# Reading a nanobody interface on FliS

The starting design is a nanobody whose three CDR loops lie against a helical face of FliS, a flagellar secretion chaperone from Eubacteriales.

Target sequence: MALKNPYAKYANERVTTASPAELTLMLYEGAIKFCNIAKLDIEKGELGDAMGNVQKARKIIVELQSTLDFQYPVAKDFDIIYNYIFQLMVTANREHTVEAVDAILVELRELRDAWKQVMKAAKNPT

Starting nanobody: QVQLVESGGGLVQAGGSLRLSCAASGSLSGPLKMGWYRQAPGKQRELVAAIKYDGSTNYADSVKGRFTLSRDNAKNTVYLQMNSLKPEDTAVYYCNVYKLGNYWGQGTQVTVSS

Folding the sequences together gives this model.
């Protein structure tokens, strides 16, 4: 059974014209956005909203993890990093601190940047 | 943006000890593997010691029992304690960090004289 795009309702027009690689990049950017909003929620003392936004980011990462193709050795690296991010999200939901959410953002930005390099290499094969 | 800062290399007599250190800084967090490689003149770069994210270690057979790899997670630093050094340990030692790609230090010379 093919997996549904969990974010069609957030970026439908871009999704319909995006390649699979571009869709993945958009998902990383969406997770980053939700975590940035969660930081603002914490600063305002709105911890329920913060937990909700971290959960939205978590759902994105769960979907990305479910689509990993383990025929490629690098998929194991992504899987390890996604599991680490889940642990950071547990910490953020327990501690309710900007610092804990920042730890998640560091990992998400590294994933996004690594994916941009994958996309760049695919556009310019030799 | 990963920056690797190596220190601790130098000249030492056979049987002596050196301690190499490598601090990873910049935007990298939670590397999957950190360790040391070495390259002697005219030879291929070879693994010396590595530590993975789960704490497991791997040593080259030629250094087992003499070299000890350790990690200070608070400082994001890995150390290589080199004991009972031999002239054949003479090489440029490179710090290596892996996370979705390899990052290398500039290398530090270790010279073991008889």

Residues are numbered sequentially along each chain, not by an antibody scheme. All structures here are computed, and each swap's effect is inferred from a score of the predicted interface rather than measured.

In CDR1, the backbone of S29 hydrogen-bonds to target E110, and L32 rests on target D77, I80 and I81. In CDR2, Y53 leans on target I80. From CDR3, Y98 hydrogen-bonds to target D77, K99 crosses target I81 to form salt bridges with E107 and E110, and L100 sits among target F78, I81 and A114.

Each trial modifies the best design so far, called the parent, and is compared with it. Swaps carry forward only when a variant becomes the new parent.

## Contacts from the three loops

Trial 1 makes the swap Y53->K, replacing the CDR2 ring that lies on target I80. The variant ranks worse. It cannot be placed reliably on FliS, so we can only infer that a flexible, charged chain is a poor substitute for tyrosine beside a nonpolar residue.

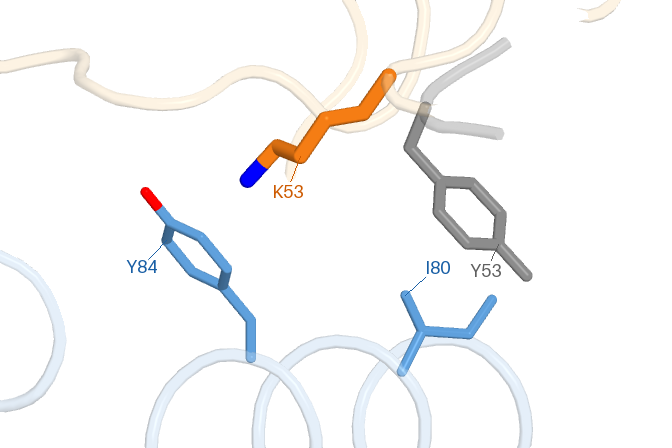
Y53->K near target I80 and Y84, with the old side chain in gray, the new one in orange and target residues in blue. Only one of the repeated predictions is pictured each time, with dashes for its possible hydrogen bonds; the text follows the consensus of the predictions, so the two can differ.

Trial 2 combines S29->A, where the backbone bonds to target E110, with Y53->L over target I80. The result is a predicted loss, and the binding geometry is uncertain. Both swaps remove a hydroxyl and one also removes a ring, but their effects cannot be separated.

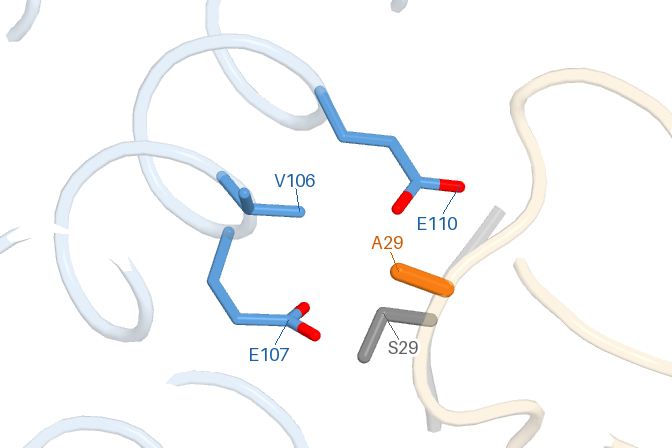
S29->A with target V106, E107 and E110.

Trial 3 tests L100->I at the CDR3 residue nestled among target F78, I81 and A114. The modelled interface deteriorates, leaving no dependable pose to inspect. Isoleucine has leucine's size but branches closer to the backbone, which suggests that shape matters here as well as hydrophobicity.

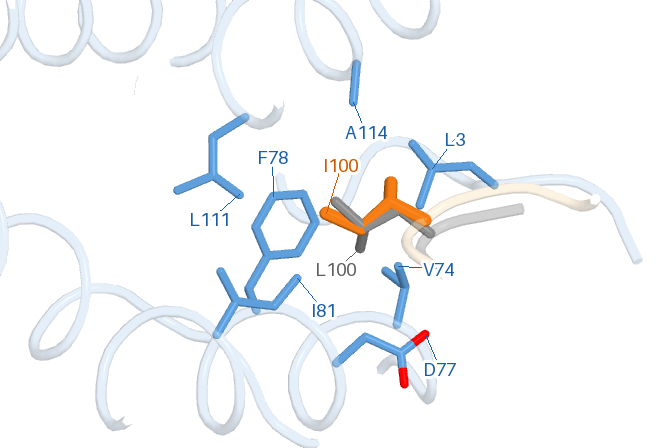
L100->I among target L3, V74, D77, F78, I81, L111 and A114.

## In and around CDR2

Trial 4 introduces T57->I at a CDR2 position with no lasting contact with FliS. The predicted gain is large, and this variant becomes the parent. I57 also stays clear of the target, but other contacts shift: binder P31 settles on target I80 and Y84, binder Y53 gains a hydrogen bond to target D77, and binder L32 leaves D77. The effect seems indirect, perhaps through a change in how the loops sit.

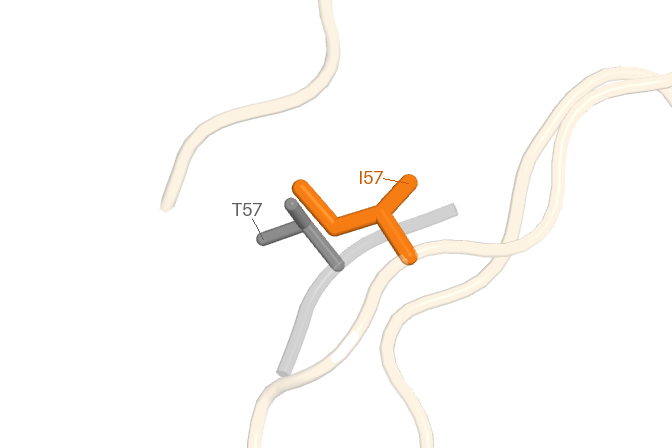
T57->I, with no target residue near enough to draw.

Trial 5 makes Y53->F, removing the hydroxyl from a residue that now bonds to target D77 while resting on I80. This design ranks far worse. Phenylalanine touches both target residues but cannot donate a hydrogen bond to the carboxylate of D77. Since the side chains differ only by the hydroxyl, that bond is probably what is missed.

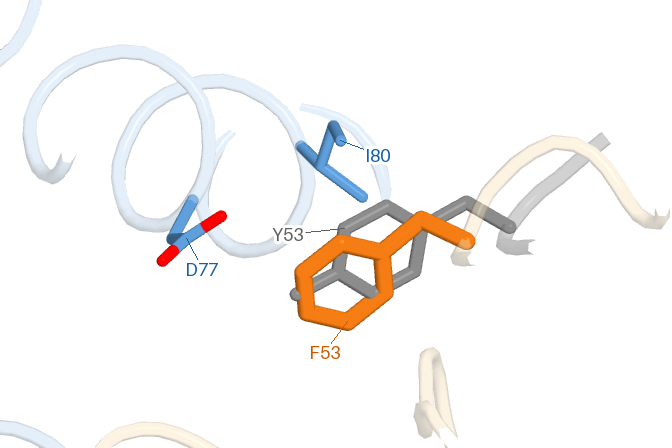
Y53->F beside target D77 and I80.

In trial 6, Y53->R replaces the same partner of target D77 and I80 with a long, positive side chain. The variant is expected to be a far weaker binder. Arginine lies against target Y84 instead of pairing with D77. Binder P31 loses target I80 and Y84, while binder L32 picks up target D77 and I81, and the backbone of binder S29 bonds to target E110. An opposite charge apparently offers little without the geometry to use it.

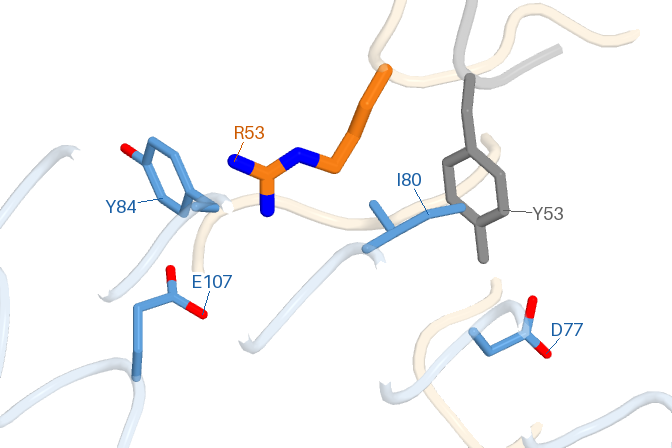
Y53->R with target D77, I80, Y84 and E107.

Trial 7 tries Y53->N, a small polar residue where tyrosine spans target D77 and I80. The modelled interface deteriorates sharply. Asparagine only grazes I80 and makes no bond to D77. Its amide can donate hydrogen bonds, but it is probably too short to reach.

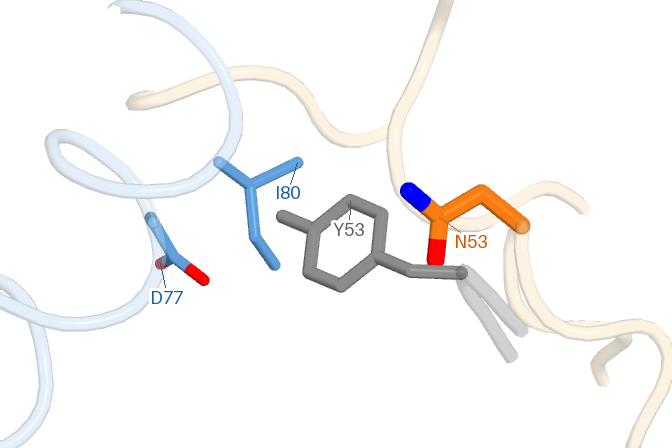
Y53->N near target D77 and I80.

## The loops around target I80 and I81

Trial 8 makes P31->V in CDR1, where proline rests on target I80 and Y84. The variant is far inferior by the score, and no trustworthy placement emerges. Valine keeps the nonpolar character, so the likely loss is proline's compact ring or its restraint on the backbone.

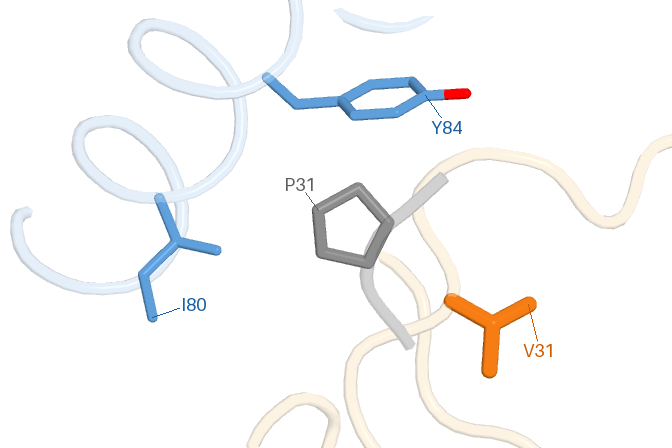
P31->V, overlaid on the parent's pose, with target I80 and Y84.

Trial 9 pairs Y98->L with L100->F in CDR3. In the parent, Y98 hydrogen-bonds to target D77, and L100 touches target D77, F78, I81 and A114. The pair ranks worse. The nanobody docks differently, with its L98 on target I80 and Y84 and its F100 on target I80. Either the missing hydrogen bond or the added bulk could have displaced it.

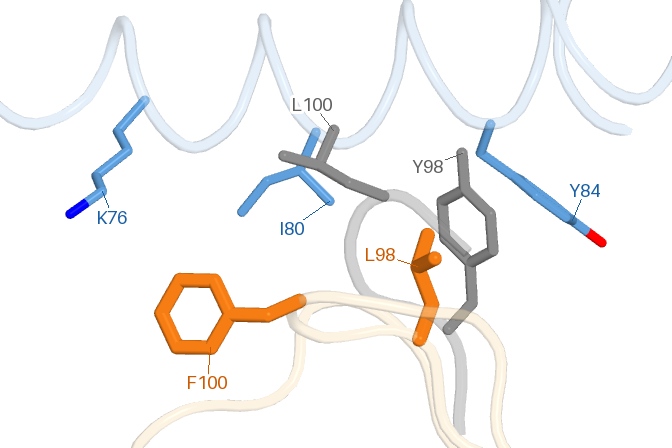
L100->F and Y98->L, with the parent overlaid on the new pose, near target K76, I80 and Y84.

Trial 10 tests K52->Y, next to binder Y53, where lysine has no regular target partner. The outcome is a predicted loss. The new tyrosine finds no partner either, but binder Y53 loses its bond to target D77 and binder P31 leaves target I80 and Y84, while binder L32 moves onto target D77 and I80. The ring may disturb the loop arrangement that appeared in trial 4.

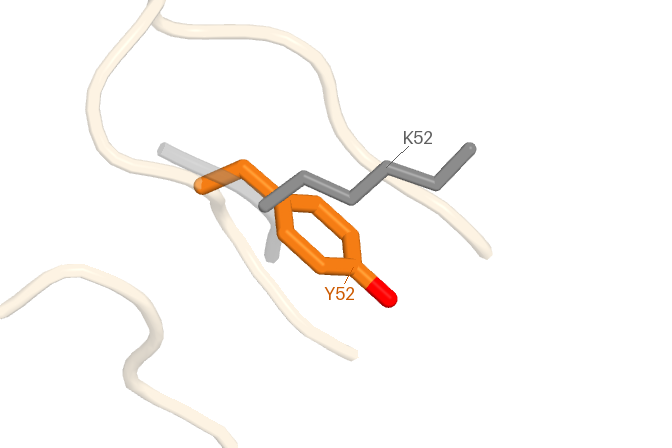
K52->Y, with no target residue within drawing distance.

Trial 11 makes P31->I, offering a larger nonpolar side chain where proline meets target I80 and Y84. It ranks far worse, and its position on FliS is unresolved. As with valine, a branched hydrocarbon seems unable to stand in for proline's ring.

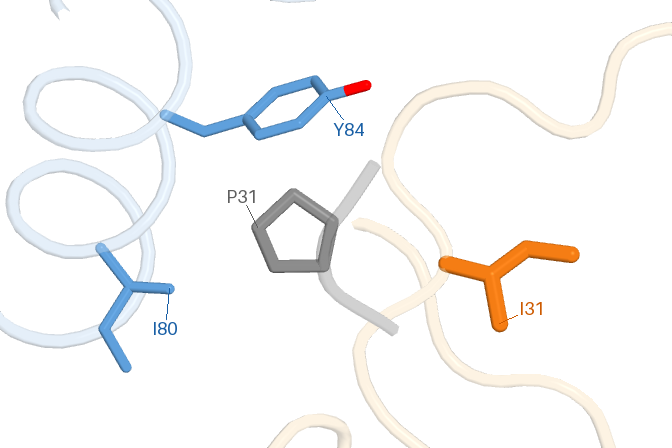
P31->I, superimposed on the parent's pose, beside target I80 and Y84.

## Across the two target helices

Trial 12 introduces G101->V at a CDR3 glycine that makes no consistent contact with FliS. The modelled interface improves, and the new parent carries both I57 and V101. Valine lies against target A114 and Q117. It probably extends the nonpolar patch begun by binder L100, covering helix surface that glycine has no side chain to reach.

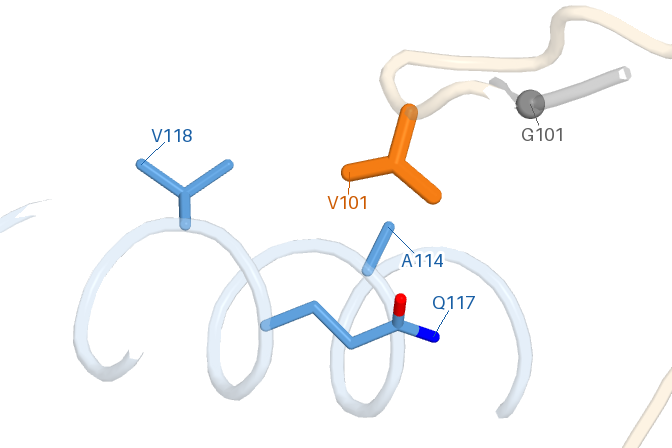
G101->V with target A114, Q117 and V118.

Trial 13 combines P31->G with K99->R. The proline sits on target I80 and Y84, while the lysine touches target I81 and pairs with E107 and E110. A large predicted loss follows. Arginine keeps both salt bridges but loses I81, and glycine holds no stable contact. Binder Y53 also loses its bond to target D77, and binder V101 leaves target A114. Removing proline is a plausible cause, given the earlier trials, but arginine may contribute.

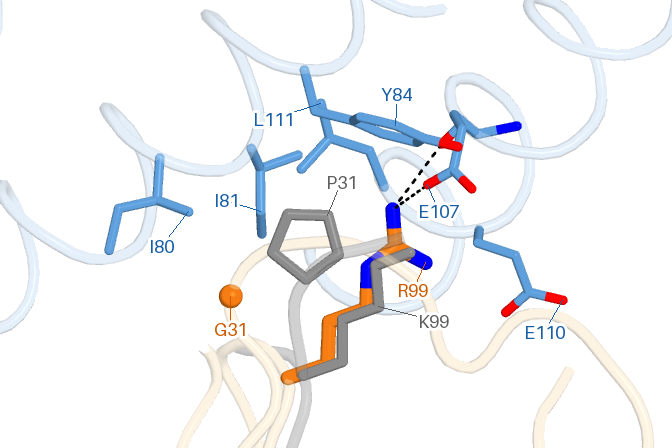
K99->R and P31->G with target I80, I81, Y84, E107, E110 and L111.

Trial 14 makes N102->D at a CDR3 position that does not steadily engage FliS. The ranking is essentially unchanged. Aspartate is likewise unengaged, so its charge presumably stays far enough from the target's acidic residues to matter little. The parent keeps N102.

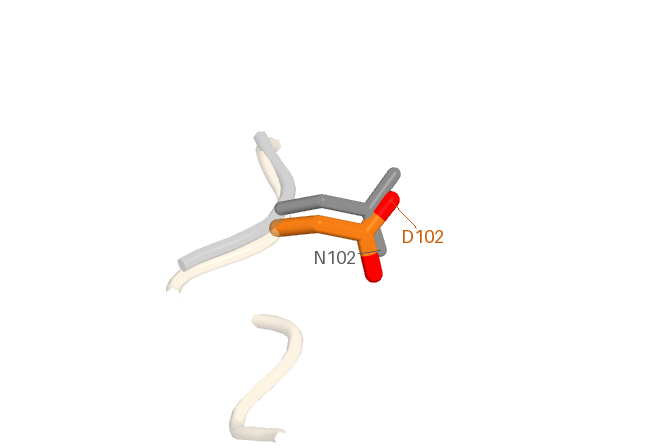
N102->D, with no target residue close enough to show.

Trial 15 tests Y53->L alone, replacing the tyrosine that lies against target D77 and I80 and hydrogen-bonds to D77. This design is expected to be a much weaker binder. Leucine merely brushes I80, binder P31 comes off target I80 and Y84, and binder L32 returns to target D77. The position appears to need both tyrosine's reach and its hydroxyl.

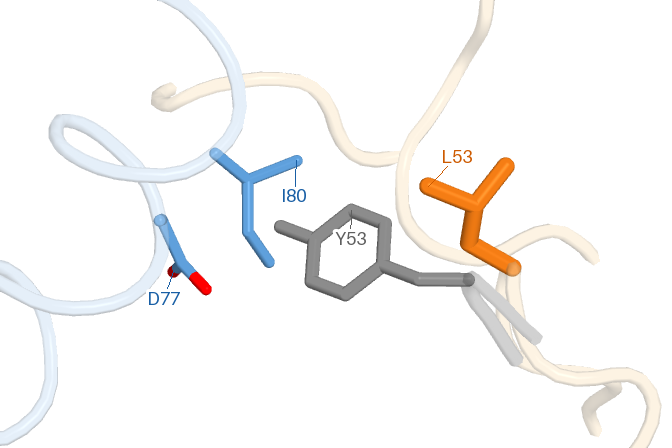
Y53->L next to target D77 and I80.

## Polar contacts and the loop bases

Trial 16 joins S27->L, at a CDR1 serine that skims target V106 and E110, with Y98->W, at the tyrosine that touches and bonds to target D77. The variant is level with the parent by the score, and neither swap is kept. Leucine only grazes E110, while tryptophan retains a hydrogen bond to D77 without the close packing. Its ring NH may serve in place of the hydroxyl.

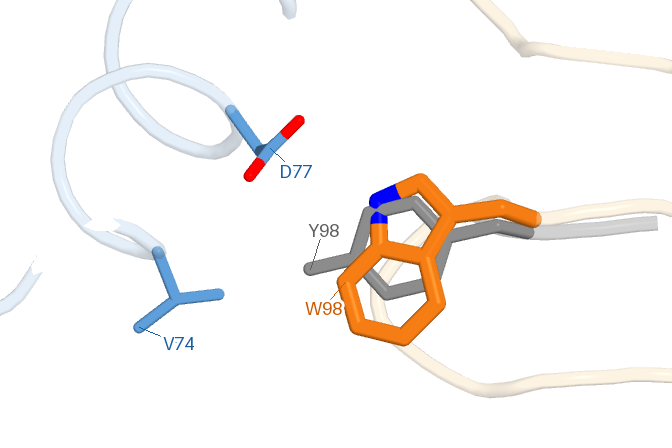
Y98->W with target V74 and D77.

Trial 17 makes S29->T in CDR1, where serine now hydrogen-bonds to target E107. The modelled interface holds steady, and the parent retains S29. Threonine makes the same bond, and its extra methyl group seems to add nothing.

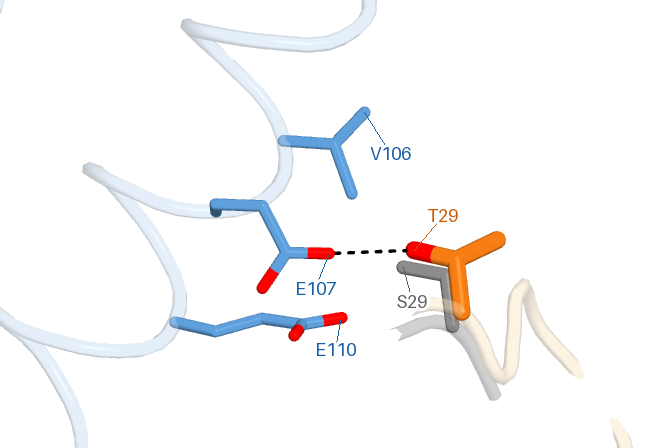
S29->T near target V106, E107 and E110.

Trial 18 combines M34->L in CDR1 with K52->N in CDR2, two positions without sustained target contact. The variant ranks better, and both swaps are kept. Neither new residue engages FliS, but binder P31 now also reaches target I81, and binder K99 lies against target E110. The pair may subtly reseat the loops, though neither swap can be credited alone.

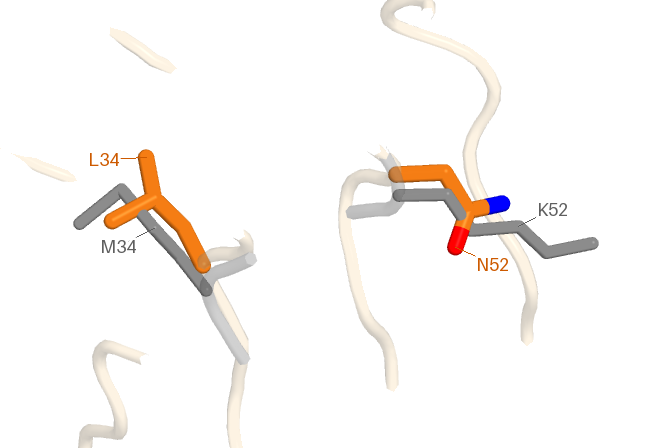
M34->L and K52->N, with no target residue near enough to appear.

## The interface as a whole

The best design comes from trial 18. It carries M34->L, K52->N, T57->I and G101->V, ranks far better than the start, and has a confidently predicted interface.

Final nanobody: QVQLVESGGGLVQAGGSLRLSCAASGSLSGPLKLGWYRQAPGKQRELVAAINYDGSINYADSVKGRFTLSRDNAKNTVYLQMNSLKPEDTAVYYCNVYKLVNYWGQGTQVTVSS

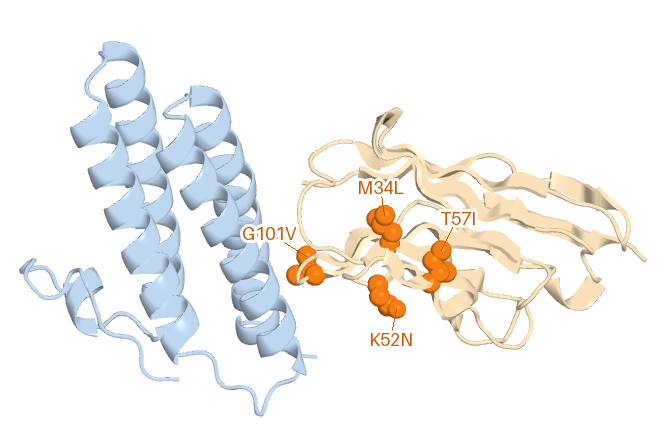
The final complex, with FliS in pale blue, the nanobody in pale orange and the side chains that differ from the start as orange spheres.

On this face of FliS, the predictions favor closely fitted nonpolar residues. Binder P31 covers target I80, I81 and Y84, binder L100 sits among target F78, I81 and A114, and binder V101 extends the contact across target A114 and Q117.

They also favor a partner for each of the target's acids at the interface. Target D77 takes hydrogen bonds from binder Y53, where every replacement tried ranks lower, and from binder Y98, where tryptophan appears tolerated. Target E107 and E110 pair with binder K99 and accept hydrogen bonds from binder S29 and S27, respectively. Threonine serves about as well at position 29.

The predictions argue against replacing binder P31 or Y53, moving the branch of L100, or putting tyrosine at position 52. Behind the contact surface, they favor I57 and the combination of L34 with N52, residues that seem to help by positioning the loops that touch FliS.